# An antibody Fv against a Micromonospora anti-sigma factor

The target is an anti-sigma factor from Micromonospora, possibly a single domain of it: MIGTAAVLRDGTPAEPTVLASAPLAAYGSTPPTARGDARVLGSGELHLHVTNLPAVPGYYEVWLINPQNMEMFSVGVLGDGSDVLLPLPPNVDLGQYSVVDVSAEEFDNNTAHSGDSLLRGSLTG

The starting Fv, with heavy and light chains each numbered sequentially: VH: EVQLQQSGPELEKPGASVKISCMASGYNEVDDLANWVKQSNGKSLEWIGNIDVLLGSARYNQKFKDKATLTVDKSSSTAYMQLKSLTSEDSAVYYCARDDVVDDEYERMEYWGQGTSVTVSS VL: DIVMTQSPATLSVTPGDRVSLSCRASQSVDDQLHWYQQKSHESPRLLIKYASQTVIPSRFSGSGSGSDFTLSINSVEPEDVGVYYCQNIGSRPYTFGSGTKLEIK

A model of the two together, with the target as the first chain:
């Protein structure tokens, strides 16, 4: 009786657990009004919210960087919206890959980080 | 607090090279962007370029792309600028200047080193 | 390159005066402009960031946007002697103005 009926509430999904989060600040030549917020969810996804990113001729790419040894990988691209959910590799060590970086990339088939960072921040959890 | 310590004065001959260092302390490395500025005759200021201390990627003022090479040693939080093929026009004081991050605000070129005098003799 | 034009080249003032230093960009930099003070034998020091944001609570204030900018000192003191520079920080290369030298009569 108790608990079973209460657990079957319709229309209210469980709130995702946030494992780590990072405020992202404008970097380099990016206008200082540009902002981001990154959250690593218990669902295994990175939620990225951005505002006031400058338009770029190419596209925006999202990276996780290990600041100790400079290893990094692309999490994915940020489309036209202000929010994206990007799947992470399983068992990512967020203590090592602790820097979130959003870059401006060119459509040139070069998959390496351009060096043109727009937003950057450090995960804490 | 951030402190920037530059290497000492240089006296060189025309055609030589010099490498100037800028070591940071008290700085958040992930937000570190090291800028270099030339001051000629105690007055004229020129931006040479900058380097992302985390990624090692550099951007140059086109005027200096064949004169200066920017590098970093992340383990020591030290940025370097090498000037090659020195002439008397390279005689100047060279500054490093680094950005600051305070409570999610990114402040470009807030911290300056003490300057490094380079003199190119005849 | 964006050319930053500062005027006057030299400004001679009496302590207590309110003064204004002008900086004009050859094309719009929006609010992407810094002001620096350089005292004799010192490195430049950031005074005003993004045209109007004071780094140190002080007698200095900045105004303007686009291509015309002003640094104001509301009551000049002898310690304000030095050279004041504006800098474009909106578009590479990040060019500086030629400076305004402030001196006491």
């Amino acid at each position: 009786m108790i608990g079973t009926a209460a657990v079957l509430r319709d229309g209210t999904p469980a709130e995702p657990t946030v494992l780590a989060s990072a405020p992202l600040a404008a970097y380099g030549s990016t206008p200082p009004t540009a902002r981001g917020d990154a959250r690593v969810l218990g669902s295994g996804e990175l939620h990225l919210h951005v505002t006031n990113l400058p338009a770029v001729p190419g596209y925006y790419e999202v990276w996780l960087i290990n600041p100790q040894n400079m290893e990094m990988f692309s999490v994915g691209v940020l489309g036209d919206g202000s929010d994206v959910l990007l799947p992470l590799p399983p068992n990512v060590d967020l203590g090592q890959y602790s820097v979130v970086d959003v870059s401006a990339e060119e459509f040139d088939n070069n998959t390496a980080h351009s060096g043109d960072s727009l937003l950057r921040g450090s995960l804490t959890g | 607090e951030v402190q920037l310590q530059q290497s000492g004065p240089e006296l060189e001959k025309p055609g030589a090279s010099v490498k100037i260092s800028c070591m940071a302390s008290g700085y958040n490395e992930v937000d570190d962007l090291a800028n270099w500025v030339k001051q000629s005759n105690g007055k004229s200021l020129e931006w040479i370029g900058n380097i992302d201390v985390l990624l090692g990627s550099a951007r140059y003022n086109q005027k200096f792309k064949d004169k200066a090479t920017l590098t970093v040693d992340k383990s020591s939080s030290t940025a370097y600028m090498q000037l090659k093929s020195l002439t008397s026009e390279d005689s100047a004081v060279y500054y490093c200047a680094r950005d600051d991050v305070v409570d999610d605000e990114y402040e470009r070129m807030e911290y300056w080193g003490q300057g490094t005098s380079v003199t190119v003799s005849s | 390159d964006i050319v930053m034009t500062q005027s006057p080249a030299t400004l001679s003032v009496t302590p207590g005066d309110r003064v204004s230093l002008s900086c004009r960009a050859s094309q719009s930099v929006d609010d992407q402009l810094h002001w620096y003070q350089q005292k004799s034998h010192e490195s430049p020091r950031l005074l005003i960031k993004y045209a109007s944001q004071t780094v140190i609570p002080s007698r200095f204030s900045g105004s303007g946007s686009g291509s015309d900018f002003t640094l104001s000192i509301n009551s000049v003191e002898p310690e304000d002697v030095g050279v004041y520079y504006c800098q474009n920080i909106g578009s590479r290369p990040y060019t500086f103005g030629s400076g305004t030298k402030l001196e006491i009569k």

All structures and binding effects here are computed estimates that only experiments could confirm.

## The heavy chain's CDR-H2 and CDR-H3 loops

The first variant pairs heavy L55F with heavy Y106N, and predicted binding is weaker. In the starting design, heavy Leu55 rests against the target's His113, while heavy Tyr106 lies on its Ala26 and Tyr27. With one side chain enlarged and the other stripped of its ring, the Fv has no reliable placement, and either edit could be responsible.

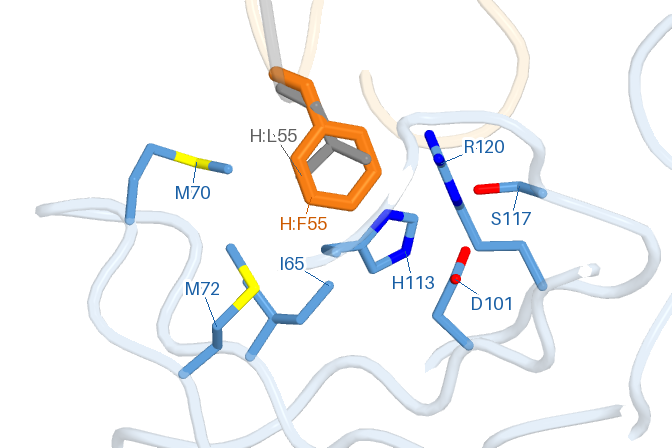
Heavy L55F near target Ile65, Met70, Met72 and His113, with the old side chain in gray, the new one in orange and target residues in blue. Only one of the repeated predictions is pictured each time, with dashes for its possible hydrogen bonds; some don't hold up in repeat predictions, and the text doesn't count them.

With heavy D103P, the modelled interface improves. Neither aspartate nor proline makes steady contact from this CDR-H3 position, so the effect is probably indirect: proline removes a charge and restricts the backbone, which may reshape the loop. Heavy Tyr106 moves from target Ala26 and Tyr27 toward Pro23 and Leu24, and heavy Val30 gains packing on target Arg120, although heavy Arg108 loses its hydrogen bond to the backbone of target Ser29. This variant becomes the current lead.

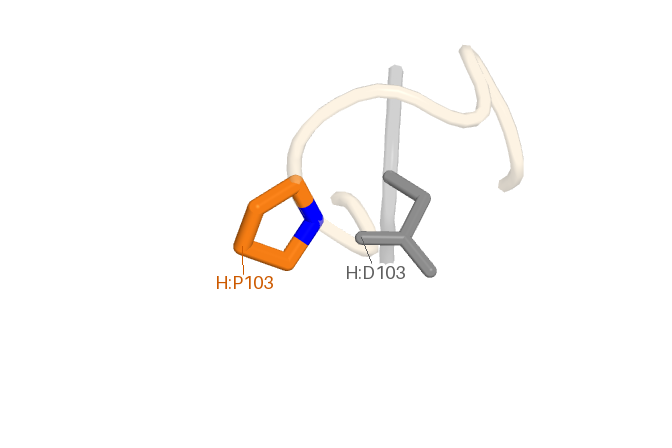
Heavy D103P, with no target residue near enough to draw.

Heavy Y106G makes predicted binding much weaker. In the current lead, the tyrosine covers target Pro23, Leu24, Ala25 and Arg35, strand residues whose hydrocarbon portions suit a flat ring. Glycine offers no side chain and may loosen the loop, and the model finds no dependable pose.

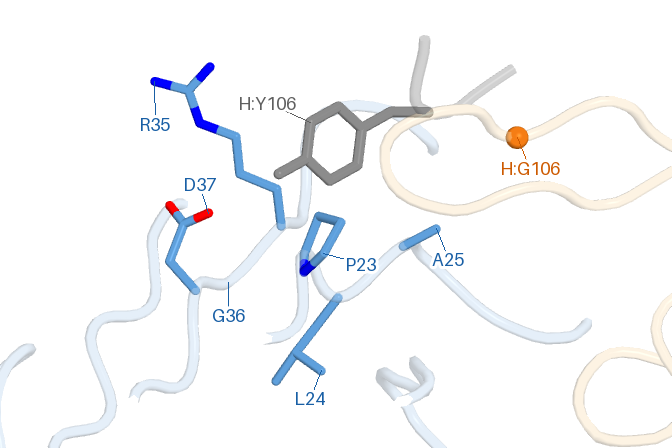
Heavy Y106G laid onto the earlier design's pose, beside target Pro23, Leu24, Ala25 and Arg35.

After heavy V101N, the modelled interface deteriorates sharply. The valine, also in CDR-H3, sits against target Ala25, whereas the asparagine variant cannot be placed with confidence. An alanine methyl group offers an amide no hydrogen bond, so this spot plausibly prefers a small nonpolar partner.

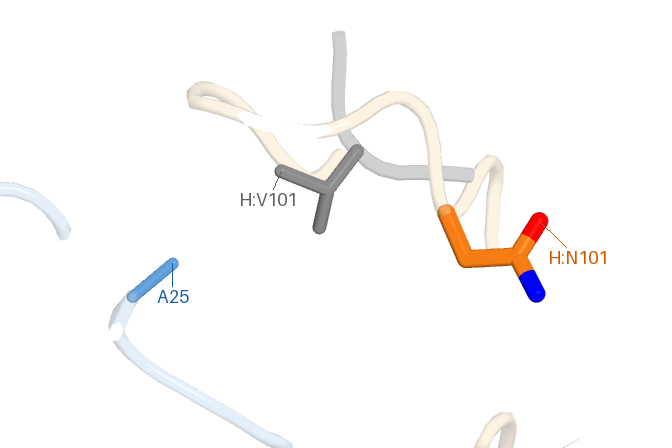
Heavy V101N beside target Ala25.

Combining heavy L54E and heavy Y106W gives far weaker predicted binding. Heavy Leu54 in CDR-H2 normally nestles against target Pro67, Met70 and Arg120. Glutamate brings a charge to that largely nonpolar patch, while tryptophan may fit poorly where heavy Tyr106 lies. The pose becomes uncertain, and the two effects cannot be separated.

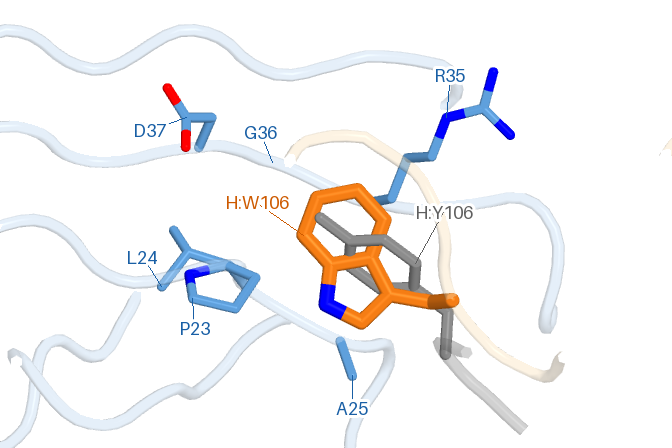
Heavy Y106W near target Pro23, Leu24, Ala25 and Arg35.

Heavy L55Y also weakens predicted binding greatly. The leucine's contact with target His113 gives way to a complex with no settled geometry. An aromatic ring can pair well with histidine, but this site may lack room for one.

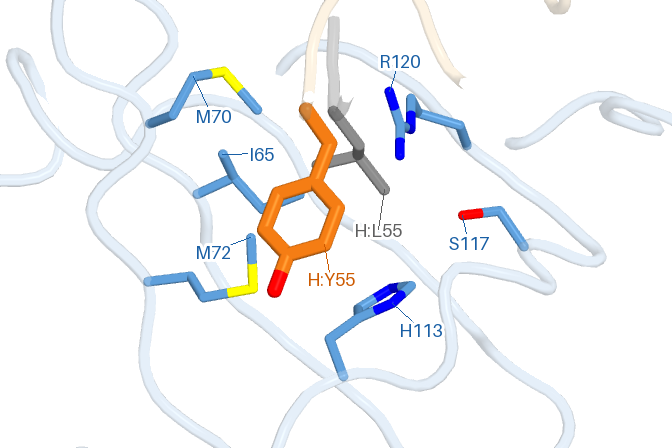
Heavy L55Y among target Ile65, Met70, Met72, His113 and Arg120.

## Around target Tyr27 and the neighboring patches

Predicted binding is weaker with heavy L33S. The CDR-H1 leucine lies across target Tyr27 and Gly28, whereas serine only grazes Tyr27. Heavy Tyr106 shifts from target Pro23 back toward Ala26 and Tyr27 and hydrogen-bonds to the Gly28 backbone. Meanwhile, heavy Val30 loses target Arg120 and heavy Val101 loses target Ala25. The leucine's nonpolar bulk thus seems to support its neighbors' packing as well as its own.

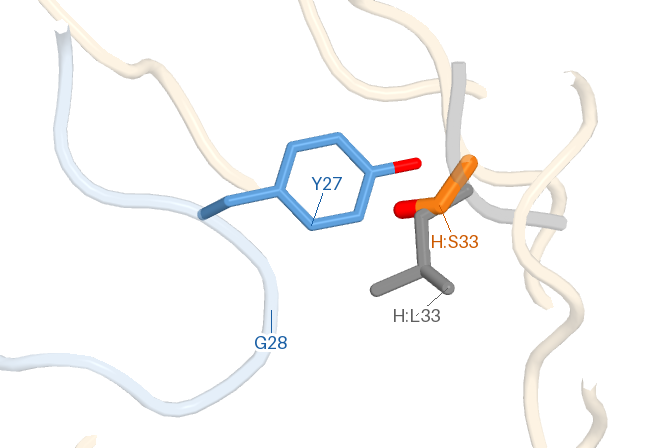
Heavy L33S beside target Tyr27 and Gly28.

The modelled interface deteriorates severely with heavy L55M. Methionine is hydrophobic and close to leucine in size, yet no trustworthy pose replaces the one with leucine against target His113. Taken with the aromatic variants, this suggests that leucine's compact, branched shape matters more than hydrophobicity alone.

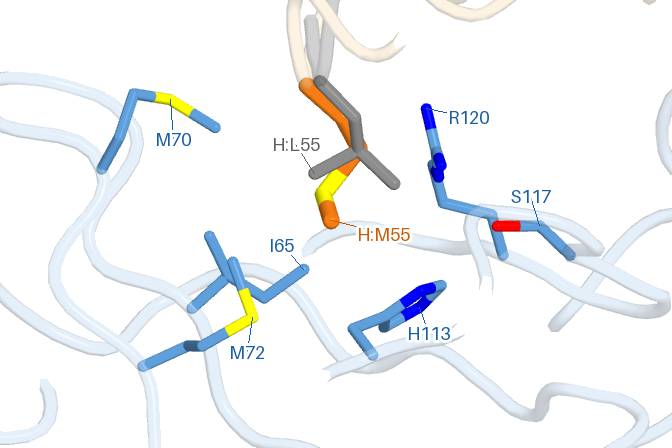
Heavy L55M among target Ile65, Met70, Met72, His113 and Arg120.

A variant carrying heavy Y106N and light S52T has weaker predicted binding, and its placement is unresolved. Light Ser52 in CDR-L2 has no steady target contact to lose, whereas asparagine is too small to cover the strand surface under heavy Tyr106. The heavy edit is therefore the likelier cause, though it is not tested alone.

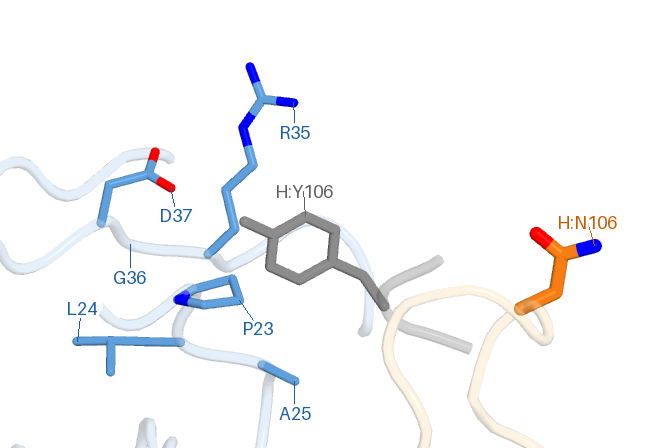
Heavy Y106N laid onto the earlier design's pose, near target Pro23, Leu24, Ala25 and Arg35.

Together, heavy L54G and heavy L55M leave predicted binding far weaker. They replace the adjacent leucines that meet target Pro67, Met70, Arg120 and His113, and the model cannot settle on an arrangement. Because L55M is already very damaging alone, the glycine's share is unknown.

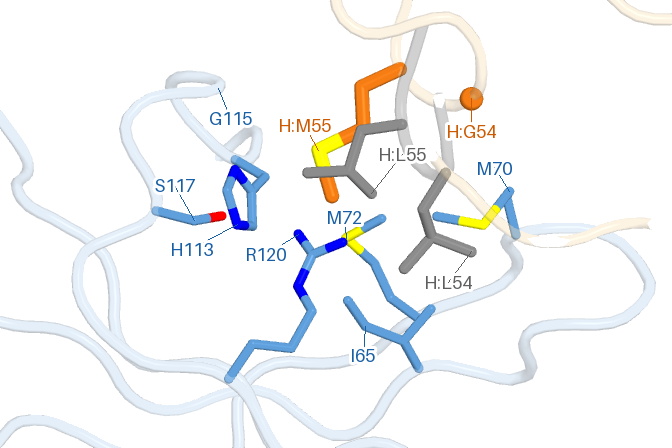
Heavy L55M and L54G near target Met70, Met72, His113 and Arg120.

## The surface around target Arg120

When heavy D31F is paired with light Y94Q, predicted binding is stronger. Heavy Asp31 in CDR-H1 only brushes target Tyr27 and Arg120, but phenylalanine packs against Arg120 and Gly121. Arginine presents a hydrocarbon stem and a flat charged group, both suitable partners for a ring. In CDR-L3, light Tyr94 gives up a hydrogen bond to target Ser29, and the glutamine makes no lasting contact. The new packing is a plausible explanation, though neither edit is isolated. Both pass into the current lead.

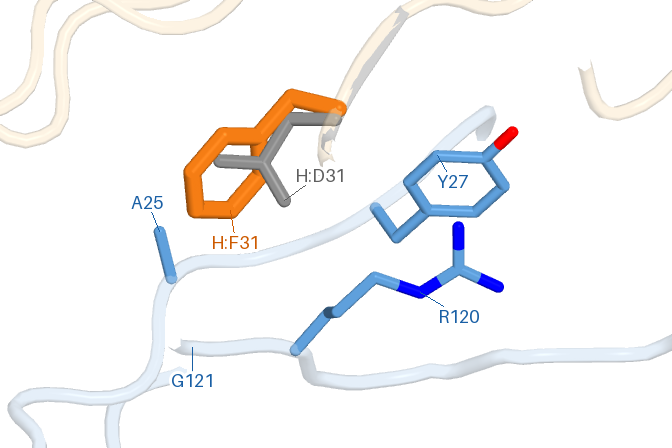
Heavy D31F near target Ala25, Tyr27, Arg120 and Gly121.

Heavy L54S causes the modelled interface to deteriorate greatly. Serine is too short and polar to reproduce leucine's packing on target Pro67, Met70 and Arg120, and the docking becomes unreliable. This single edit supports a need for nonpolar bulk here, consistent with the glutamate and glycine variants.

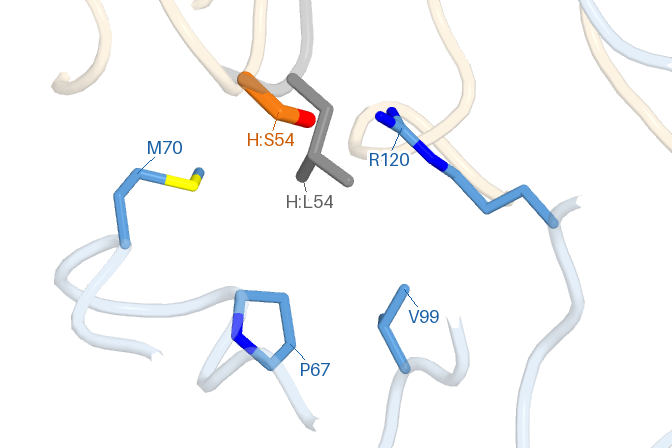
Heavy L54S beside target Pro67, Met70, Val99 and Arg120.

Heavy F31Y strengthens predicted binding. The ring keeps its contact with target Arg120, trades Gly121 for Ala25, and the residue now hydrogen-bonds to the Arg120 backbone. Tyrosine differs from phenylalanine only by a hydroxyl, so the gain probably comes from adding a polar attachment while preserving aromatic packing. The current lead now carries heavy Tyr31.

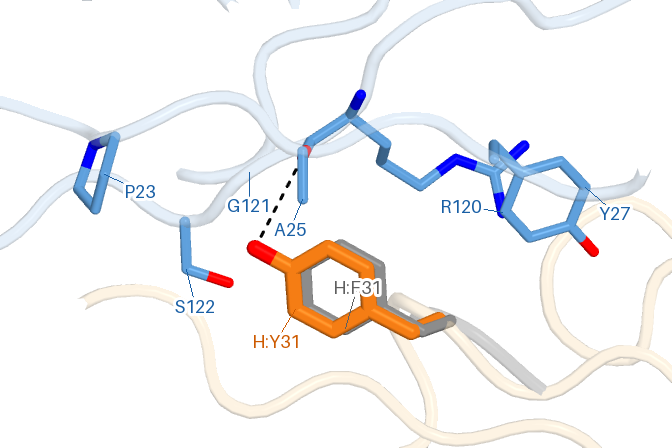
Heavy F31Y near target Ala25, Arg120, Gly121 and Ser122.

## The loops facing target Ala25 to Ser29

With heavy D32E and heavy D100Y, the modelled interface deteriorates. Heavy residue 32 keeps its backbone hydrogen bond to target Tyr27, and heavy residue 100 has no steady target contact before or after. Heavy Tyr31 even gains a hydrogen bond to the backbone of target Ser122, so the contacts do not explain the decline.

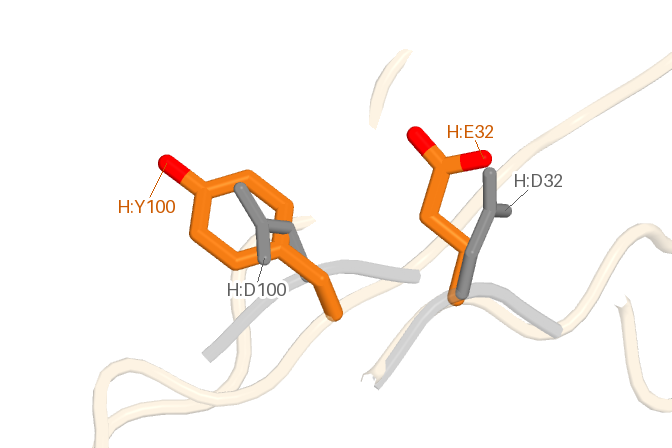
Heavy D32E and D100Y, with no target residue within drawing range.

Heavy L33E together with heavy V101Y yields weaker predicted binding. Glutamate retains the leucine's contact with target Tyr27 but loses Gly28. The new tyrosine leaves the valine's partner, target Ala25, to lie on Ala26 and Tyr27 and hydrogen-bond to the Gly28 backbone. Heavy Leu55 also loses packing that it has by now acquired on target Arg120. The new contacts apparently fail to repay these losses, though neither edit can be singled out.

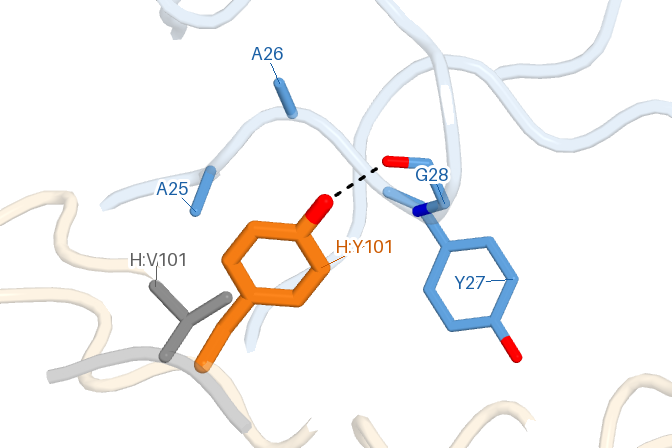
Heavy V101Y beside target Ala25, Ala26, Tyr27 and Gly28.

On its own, heavy D32E makes predicted binding far weaker. The backbone hydrogen bond to target Tyr27 survives, but heavy Leu55 loses target Arg120, and heavy Lys74 in the framework loses its hydrogen bond to the backbone of target Pro67. Since the charge is unchanged, the extra methylene may disturb how the loops sit. Why the variant that also carries D100Y suffers less is unclear.

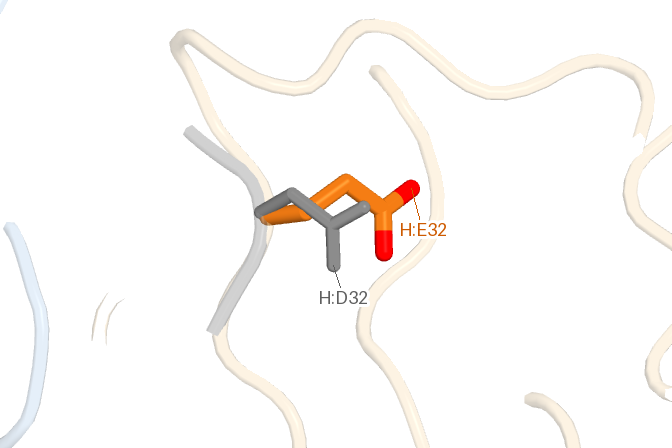
Heavy D32E, with no target residue close enough to show.

The modelled interface deteriorates substantially with light I89S. Both isoleucine and serine at this CDR-L3 position make only glancing contact with target Ser29, so direct contacts leave the result unexplained. The isoleucine may help support the surrounding loops.

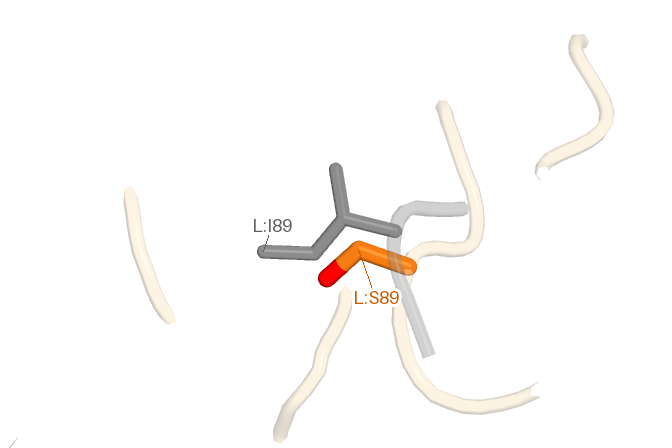
Light I89S, with no target residue near enough to appear.

## The assembled interface

The best design overall carries heavy D103P, heavy D31Y (reached through phenylalanine) and light Y94Q. Its predicted binding is much stronger than that of the starting Fv, and its pose is modelled with confidence.

Its sequence is: VH: EVQLQQSGPELEKPGASVKISCMASGYNEVYDLANWVKQSNGKSLEWIGNIDVLLGSARYNQKFKDKATLTVDKSSSTAYMQLKSLTSEDSAVYYCARDDVVPDEYERMEYWGQGTSVTVSS VL: DIVMTQSPATLSVTPGDRVSLSCRASQSVDDQLHWYQQKSHESPRLLIKYASQTVIPSRFSGSGSGSDFTLSINSVEPEDVGVYYCQNIGSRPQTFGSGTKLEIK

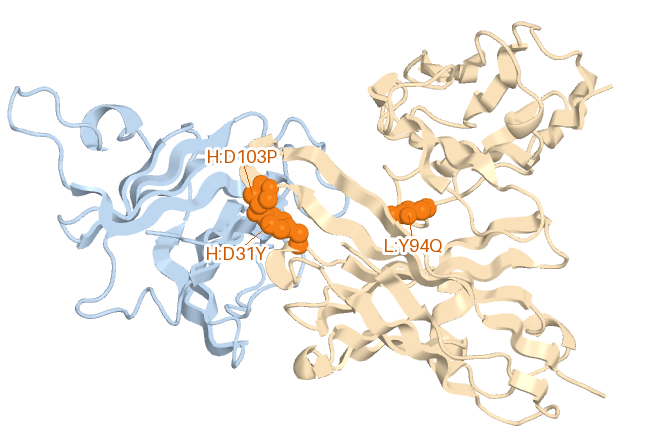
The whole final complex, with the target in pale blue, the binder in pale orange and side chains that differ from the start as orange spheres.

The predictions favor a binder that surrounds target Arg120 and Tyr27, chiefly with the heavy chain. Heavy Val30, Tyr31, Leu54 and Leu55 pack around the arginine, while heavy Asp52 forms a salt bridge to it and a hydrogen bond to Tyr27. Heavy position 31 does best with tyrosine, which combines a ring with hydrogen bonding. Leucine is preferred at heavy 54 and 55, facing target Pro67, Met70 and His113, and at heavy 33, over Tyr27 and Gly28. In CDR-H3, the favored set is valine at 101 against target Ala25, proline at 103, and tyrosine at 106 over target Leu24, Ala25 and Arg35.

Heavy Arg59, Lys74 and Arg108 add hydrogen bonds to the target backbone, Arg59 also pairs with target Asp116, and light Tyr50 rests on target Pro32, although none of these binder positions is varied.

The predictions argue against small or polar replacements at the nonpolar contacts, against aromatic residues or methionine at heavy 55, and against exchanging heavy Tyr106. They also favor keeping heavy Asp32 and light Ile89, whose side chains appear to matter more than their direct contacts suggest.